Student: The target is peptide methionine sulfoxide reductase MsrA: MSKDIRIATVGGGCFWCTEAVFLEVKGVEKVVSGYAGGNAPGKPTYREICSGLTGHAEVIQITYDANVISFEDILVIFMTTHDPTTLNRQGADRGTQYRSVIFYHDENQQKIAEEVLKQLQVYFDDKIVTELSPLPIFYEAEQEHQDFYKNNQGYGYCTYVIEPKLAKIRKLHADKLA

The starting design is a 69-residue minibinder: NHDIRRAERTLRRVRRTHDHEAGVDLKLRIEYLLIKTRDPADAKELARLHKQIRELVYELDQEEIRRRQ

The predicted pose of the binder on its target:
């Protein structure tokens, strides 16, 4: 039994939500929340990201078994579990840190992402504005931001913000869940 | 809840002063309160304040970005 371990890097609003979605996906081995894509020097802190001045996006890195789930499947789940049509915004979260972004790791990921974005456009009334860029330096976020949903269940944020997104993935992508 | 009342007073102050750093601090404080609350009424109030401070911080972000250009 051999695994084909690959990594994808995406951002679509608050990374607590994006992390929670992908931790339910079959074939996903690990999810790490972090920061990428800005020009500010050095490793940013969560507070600096929240200031809106770093240019970094909140992102996750998804470690997955490509024999179980494809990069295309990951992108379809990603694009259907956030709003990719609002520039530098995800719902009430405004700023470049909340932008829809795919950081591709190689040319193959770039080509797949271009095709997925093209194919999914028909399902959105507004234009998809997801950034598609080469992978920059990825900075892992502070430990308190990892496994956030797991560690904070039963509290207001998880109940009112994260659980609705999980309900959507369970409805739309049941065949992809672990 | 005096934490919510304190957050409301701080929000009014940030609106008046346009203090970007204080706005970010308040956003983080409201997030913390919203993360920890188990009281549905408090969660509803905090969610409303969270929306307001997110909008305000975004406006302050844009002011700061323009000033740096």
């Amino acid at each position: 039994m051999s695994k084909d371990i690959r990594i994808a890097t995406v951002g679509g609003g608050c990374f607590w939500c994006t992390e929670a979605v992908f931790l339910e996906v079959k074939g996903v081995e690990k999810v790490v929340s972090g920061y990428a894509g800005g020009n500010a020097p050095g490793k940013p802190t969560y507070r600096e990201i929240c200031s809106g001045l770093t240019g970094h996006a909140e992102v996750i890195q998804i470690t997955y078994d490509a024999n179980v789930i494809s990069f295309e499947d990951i992108l379809v789940i990603f694009m259907t579990t956030h709003d990719p049509t609002t520039l530098n915004r995800q719902g009430a979260d405004r700023g470049t840190q909340y932008r829809s972004v795919i950081f591709y790791h190689d040319e193959n990921q770039q080509k797949i992402a271009e095709e997925v974005l093209k194919q999914l456009q028909v399902y959105f009334d507004d234009k998809i504005v997801t950034e598609l860029s080469p992978l920059p330096i990825f900075y892992e976020a502070e430990q308190e931001h990892q496994d956030f949903y797991k560690n904070n269940q039963g509290y207001g944020y998880c109940t009112y913000v994260i659980e609705p997104k999980l309900a959507k993935i369970r409805k739309l992508h049941a065949d992809k869940l672990a | 809840n005096h934490d919510i009342r304190r957050a409301e007073r701080t929000l009014r102050r940030v609106r008046r002063t346009h203090d970007h750093e204080a706005g970010v601090d308040l956003k983080l404080r409201i997030e913390y309160l919203l993360i920890k609350t188990r009281d549905p009424a408090d969660a509803k109030e905090l969610a409303r304040l969270h929306k307001q401070i997110r909008e305000l911080v975004y406006e302050l972000d844009q002011e700061e970005i323009r000033r740096r250009q």

How does it sit on the target?

Tutor: Mainly through its second and third helices. Helix 2 runs from the target's Y46, R47, C50 and S51 to its aromatic W16, F148 and Y157. Helix 3 meets the target loop carrying D93, R94 and G95. These structures, like every gain, loss or tie in binding, are computational estimates rather than measurements.

Student: I'll compare each variant with the parent sequence, meaning the best design so far. Is predicted binding tighter or looser after the binder substitution R68→T?

Tutor: Looser. R68, on helix 3, only grazes the target's L53, and threonine makes no lasting contact. The binder's V24 also loses its packing against the target's C50, but these small changes don't clearly explain the drop.

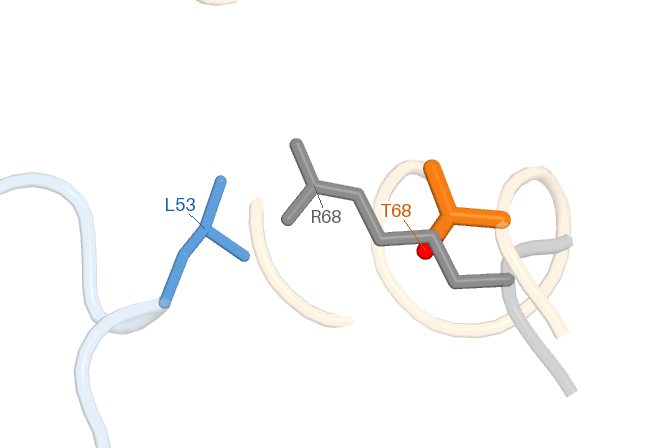
R68→T near the target's L53, with the old side chain gray, the new one orange and target residues blue. Here and below, any dashes link polar atoms that lie close in one sampled model; the text follows the consensus of the predictions, so the two can differ.

Student: Is the I35→M variant an upgrade or a downgrade for binding?

Tutor: A large predicted downgrade. I35, on helix 2, rests against the target's W16 and F148, while the methionine variant has no reliable bound position. Both side chains are hydrophobic, so this aromatic patch probably prefers a compact, branched shape to a long, flexible one.

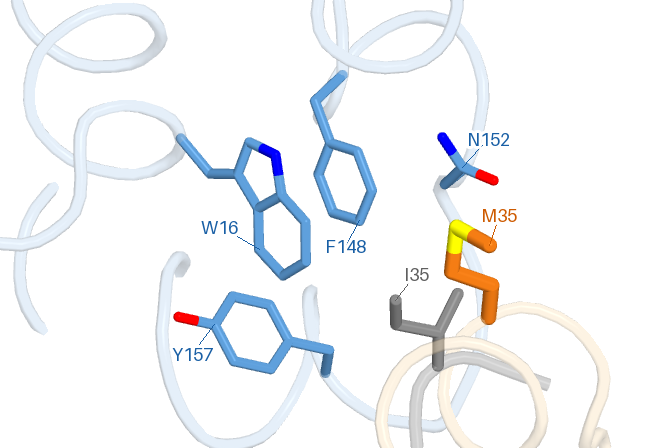
I35→M with the target's W16, F148, N152 and Y157.

Student: Would K27→E bind any differently from the parent sequence?

Tutor: Yes, it is expected to bind far more weakly. K27, on helix 2, hydrogen-bonds to the target's Y98. With glutamate, the binder's placement becomes uncertain. A shorter, oppositely charged side chain presumably cannot stand in for lysine's reach and donor group.

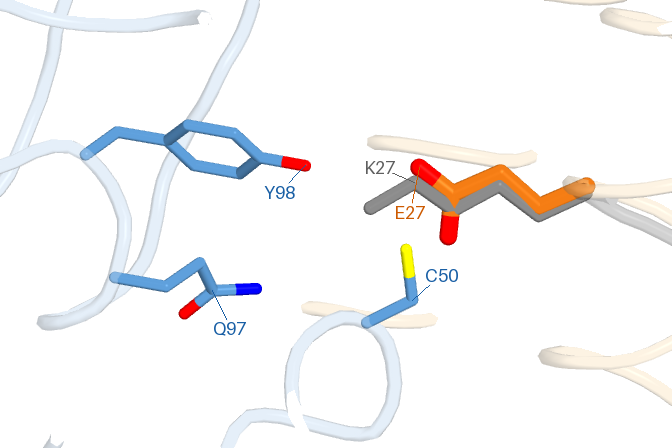
K27→E laid onto the parent's pose, with the target's C50, Q97 and Y98.

Student: True or false: with L34→F, the binder no longer binds as well as the parent sequence.

Tutor: False; it is predicted to bind far better, and this variant becomes the parent. L34, on helix 2, touches the target's Y157, and their backbones share a hydrogen bond. Phenylalanine keeps all that and also reaches the target's G156, Y160 and V161. The broad ring seems to cover hydrophobic surface that leucine leaves open.

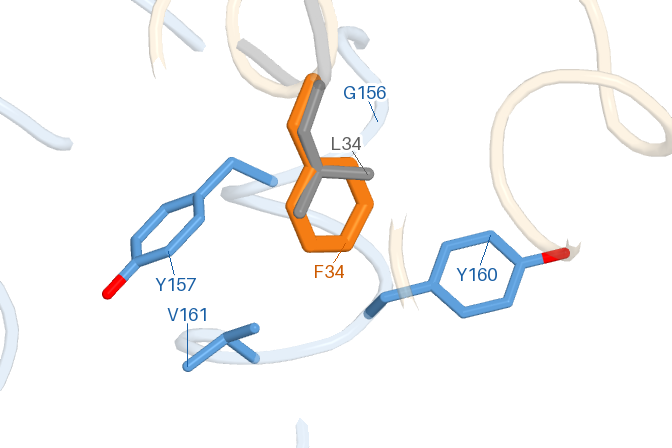
L34→F with the target's G156, Y157, Y160 and V161.

Student: Tell me what V24→W does to the interaction.

Tutor: It greatly loosens the modelled interaction. V24, on helix 2, nestles against the target's R47, C50 and S51. No convincing complex emerges with tryptophan, which is probably too bulky where these helices meet.

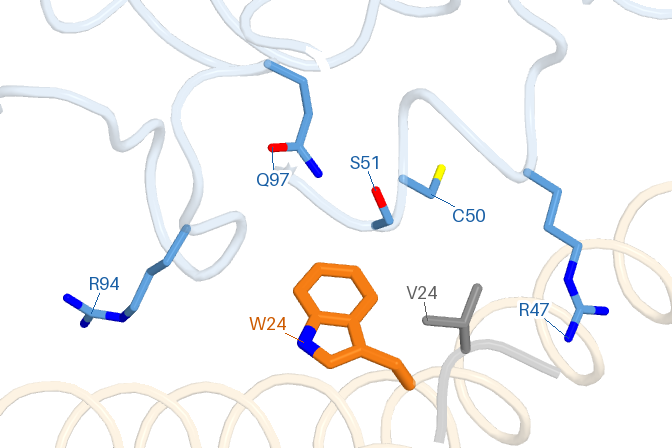
V24→W with the target's R47, C50, S51, R94 and Q97.

Student: Tighter or looser after E31→I?

Tutor: Much looser, by prediction. E31, on helix 2, hydrogen-bonds to the target's Y46. Isoleucine's side chain cannot do that, and the variant cannot be placed with confidence, which suggests the tyrosine needs a polar partner.

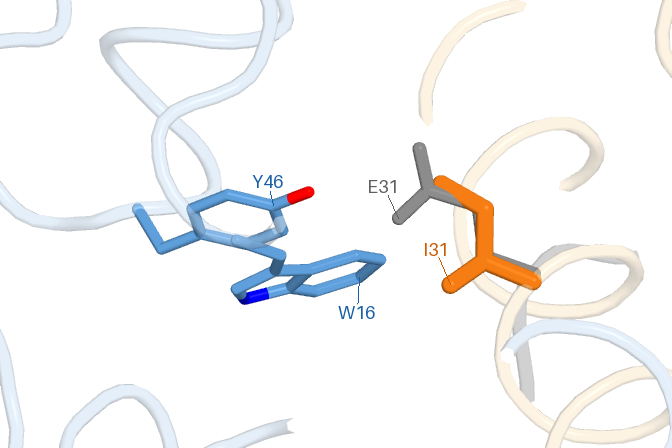
E31→I laid onto the parent's pose, with the target's W16 and Y46.

Student: Is Y58→D an upgrade or a downgrade?

Tutor: A steep downgrade in computed binding. Y58, on helix 3, lies against the target's R94 and G95, whereas aspartate leaves the binding geometry unresolved. Losing the ring's flat surface is a likely cause, and a negative charge near the target's D93 may add to it.

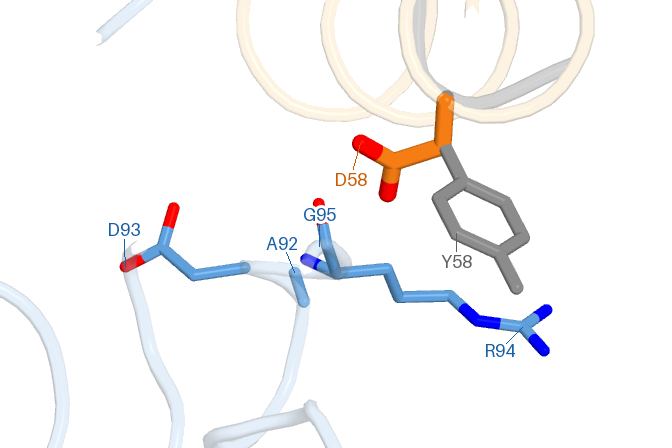
Y58→D laid onto the parent's pose, with the target's A92, D93, R94 and G95.

Student: Would E21→Y change how the binder holds the target?

Tutor: Yes, the predicted hold is weaker. In the parent, E21 on helix 2 makes a backbone hydrogen bond and a salt bridge with the target's R47. Tyrosine keeps the backbone bond but trades the charge pairing for packing, apparently a poor exchange. Farther off, the binder's R38 gains a hydrogen bond to the target's Q153 backbone, while its F34 and T37 lose their respective contacts with the target's V161 and G156.

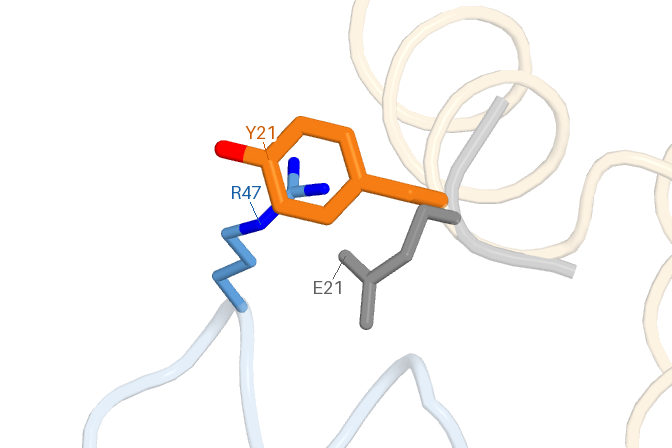
E21→Y beside the target's R47.

Student: True or false: R54→S leaves binding worse than the parent's.

Tutor: False; predicted binding improves, and S54 joins F34 in the parent sequence. R54, on helix 3, touches the target's A92 and forms a salt bridge with its D93. Serine instead hydrogen-bonds to the target's R94 backbone, and the binder's H50 takes up a hydrogen bond to D93. The binder's E31 also gains packing against the target's W16 and Y46, though its I35 leaves the target's Y157. A small polar residue may let the surfaces settle together, outweighing the lost salt bridge.

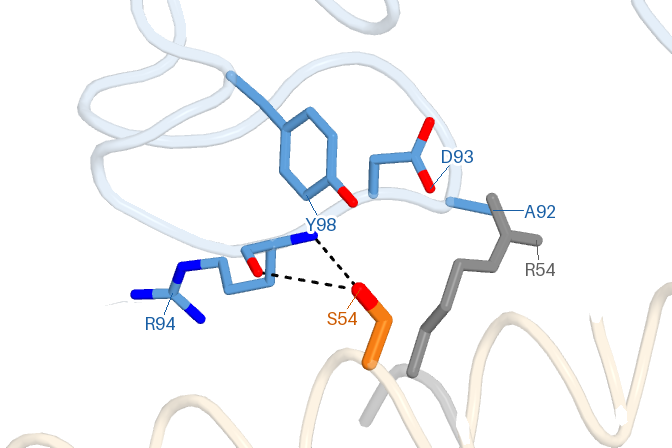
R54→S with the target's A92, D93, R94 and Y98.

Student: What does V57→F do to the interaction?

Tutor: It is predicted to loosen it. V57, on helix 3, just brushes the target's C50 and S51. Phenylalanine presses against S51, and the binder's K27 gains contact with C50, but its S54 switches backbone partners from the target's R94 to A92. The added bulk may disturb the neighbouring fit.

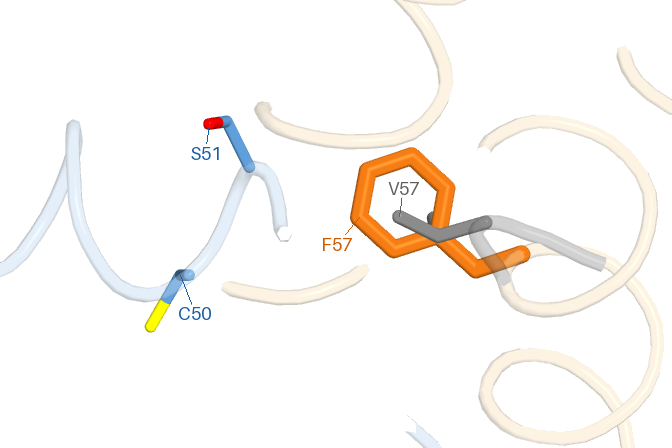
V57→F with the target's C50 and S51.

Student: Is binding tighter or looser with T37→I?

Tutor: Far looser, as modelled. T37, in the loop after helix 2, only skims the target's Y155 and G156 in this parent, yet the isoleucine variant has no dependable docking position. Those light contacts don't explain it; perhaps threonine helps shape the binder's loop.

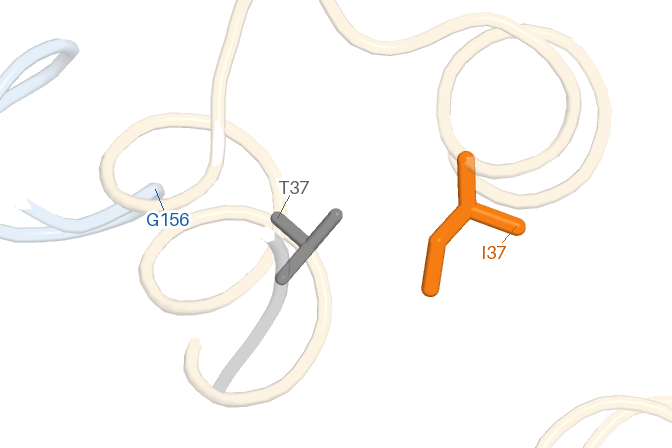
T37→I laid onto the parent's pose, beside the target's G156.

Student: Upgrade or downgrade for E55→D?

Tutor: Neither; a sideways move in predicted binding, so E55 stays. From helix 3, glutamate forms salt bridges with the target's R89 and R94 and leans on R94. The shorter aspartate keeps only the R89 bridge, and the binder's E31 loses packing against the target's W16 and Y46. Keeping the negative charge may be enough.

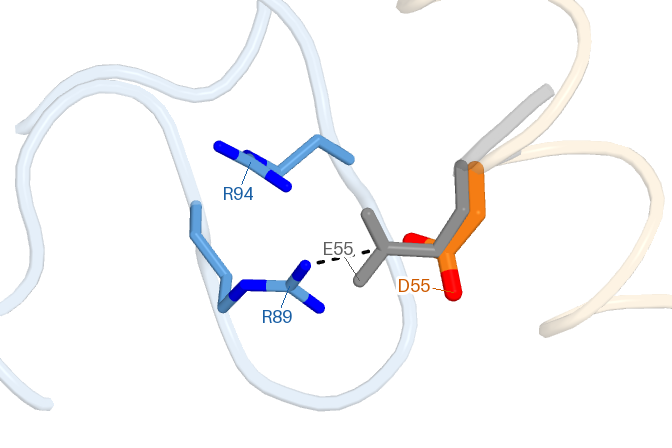
E55→D with the target's R89 and R94.

Student: Would Y58→F bind any differently?

Tutor: No, essentially no difference is predicted, and Y58 stays. Phenylalanine covers the target's R94 and G95 as tyrosine does. Together with the aspartate variant, this suggests that the ring matters and the hydroxyl is dispensable.

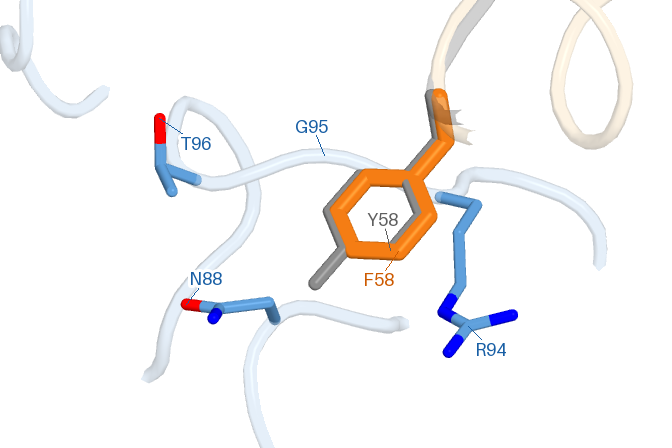
Y58→F with the target's N88, R94, G95 and T96.

Student: True or false: with E64→F, binding falls short of the parent's.

Tutor: False; it is expected to bind about as well, and the parent is unchanged. Either side chain reaches from helix 3 to the target's L53, so extra hydrophobicity seems to buy nothing here.

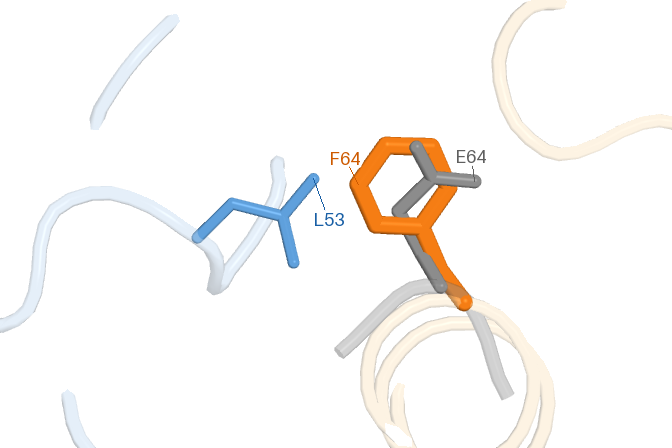
E64→F beside the target's L53.

Student: Say what D61→S does to the interaction.

Tutor: It tightens the computed interaction, and the substitution is kept. D61, on helix 3, contacts the target's G52 and L53, while serine touches only G52. The binder's K27 gains packing against the target's C50, and its E31 loses contact with the target's W16. The contacts alone don't explain the gain, but a small neutral residue may cost less than a carboxylate to shield from water against this uncharged loop.

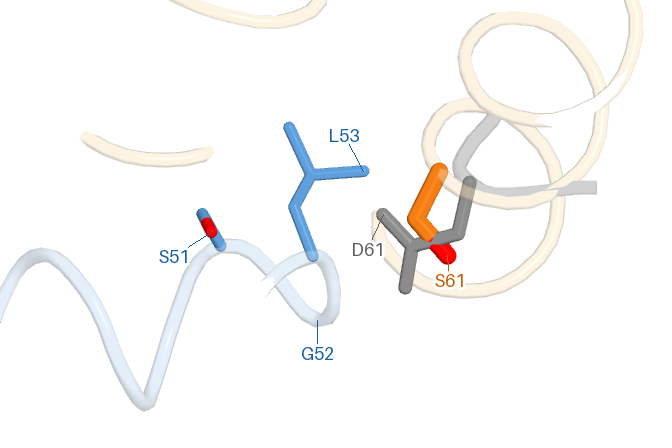
D61→S with the target's S51, G52 and L53.

Student: Which design ranks highest overall?

Tutor: The one combining L34→F, R54→S and D61→S. It has a confidently modelled interface and is predicted to bind far better than the start. Its sequence is: NHDIRRAERTLRRVRRTHDHEAGVDLKLRIEYLFIKTRDPADAKELARLHKQISELVYELSQEEIRRRQ

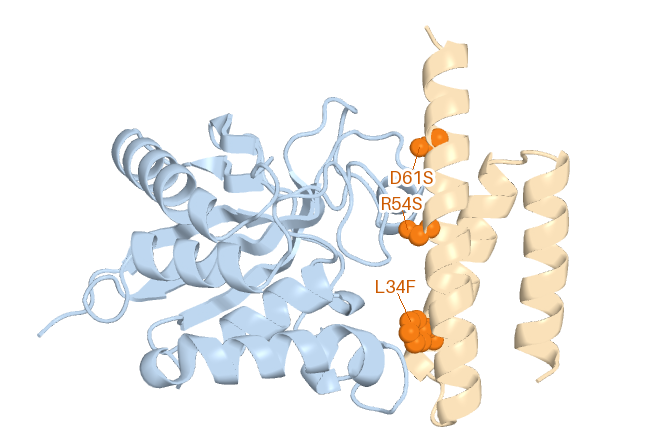
The whole final complex, with the target pale blue, the binder pale orange and the side chains that differ from the start as orange spheres.

Student: So what does this target want from a binder?

Tutor: On the binder's helix 2, the predictions favor phenylalanine at 34 against the target's Y157, Y160 and V161, branched isoleucine at 35, and compact valine at 24. They also favor the binder's E21, K27 and E31 as polar partners for the target's R47, Y98 and Y46 respectively, and threonine at loop position 37. On helix 3, they favor small, neutral serines at 54 and 61 and an aromatic ring at 58, with either acid tolerated at 55.

They argue against extra bulk at binder positions 24 and 57, methionine at 35, an acid at 27 or 58, isoleucine at 31 or 37, tyrosine at 21 and threonine at 68. A larger side chain appears to help only where the target offers both room and a matching surface.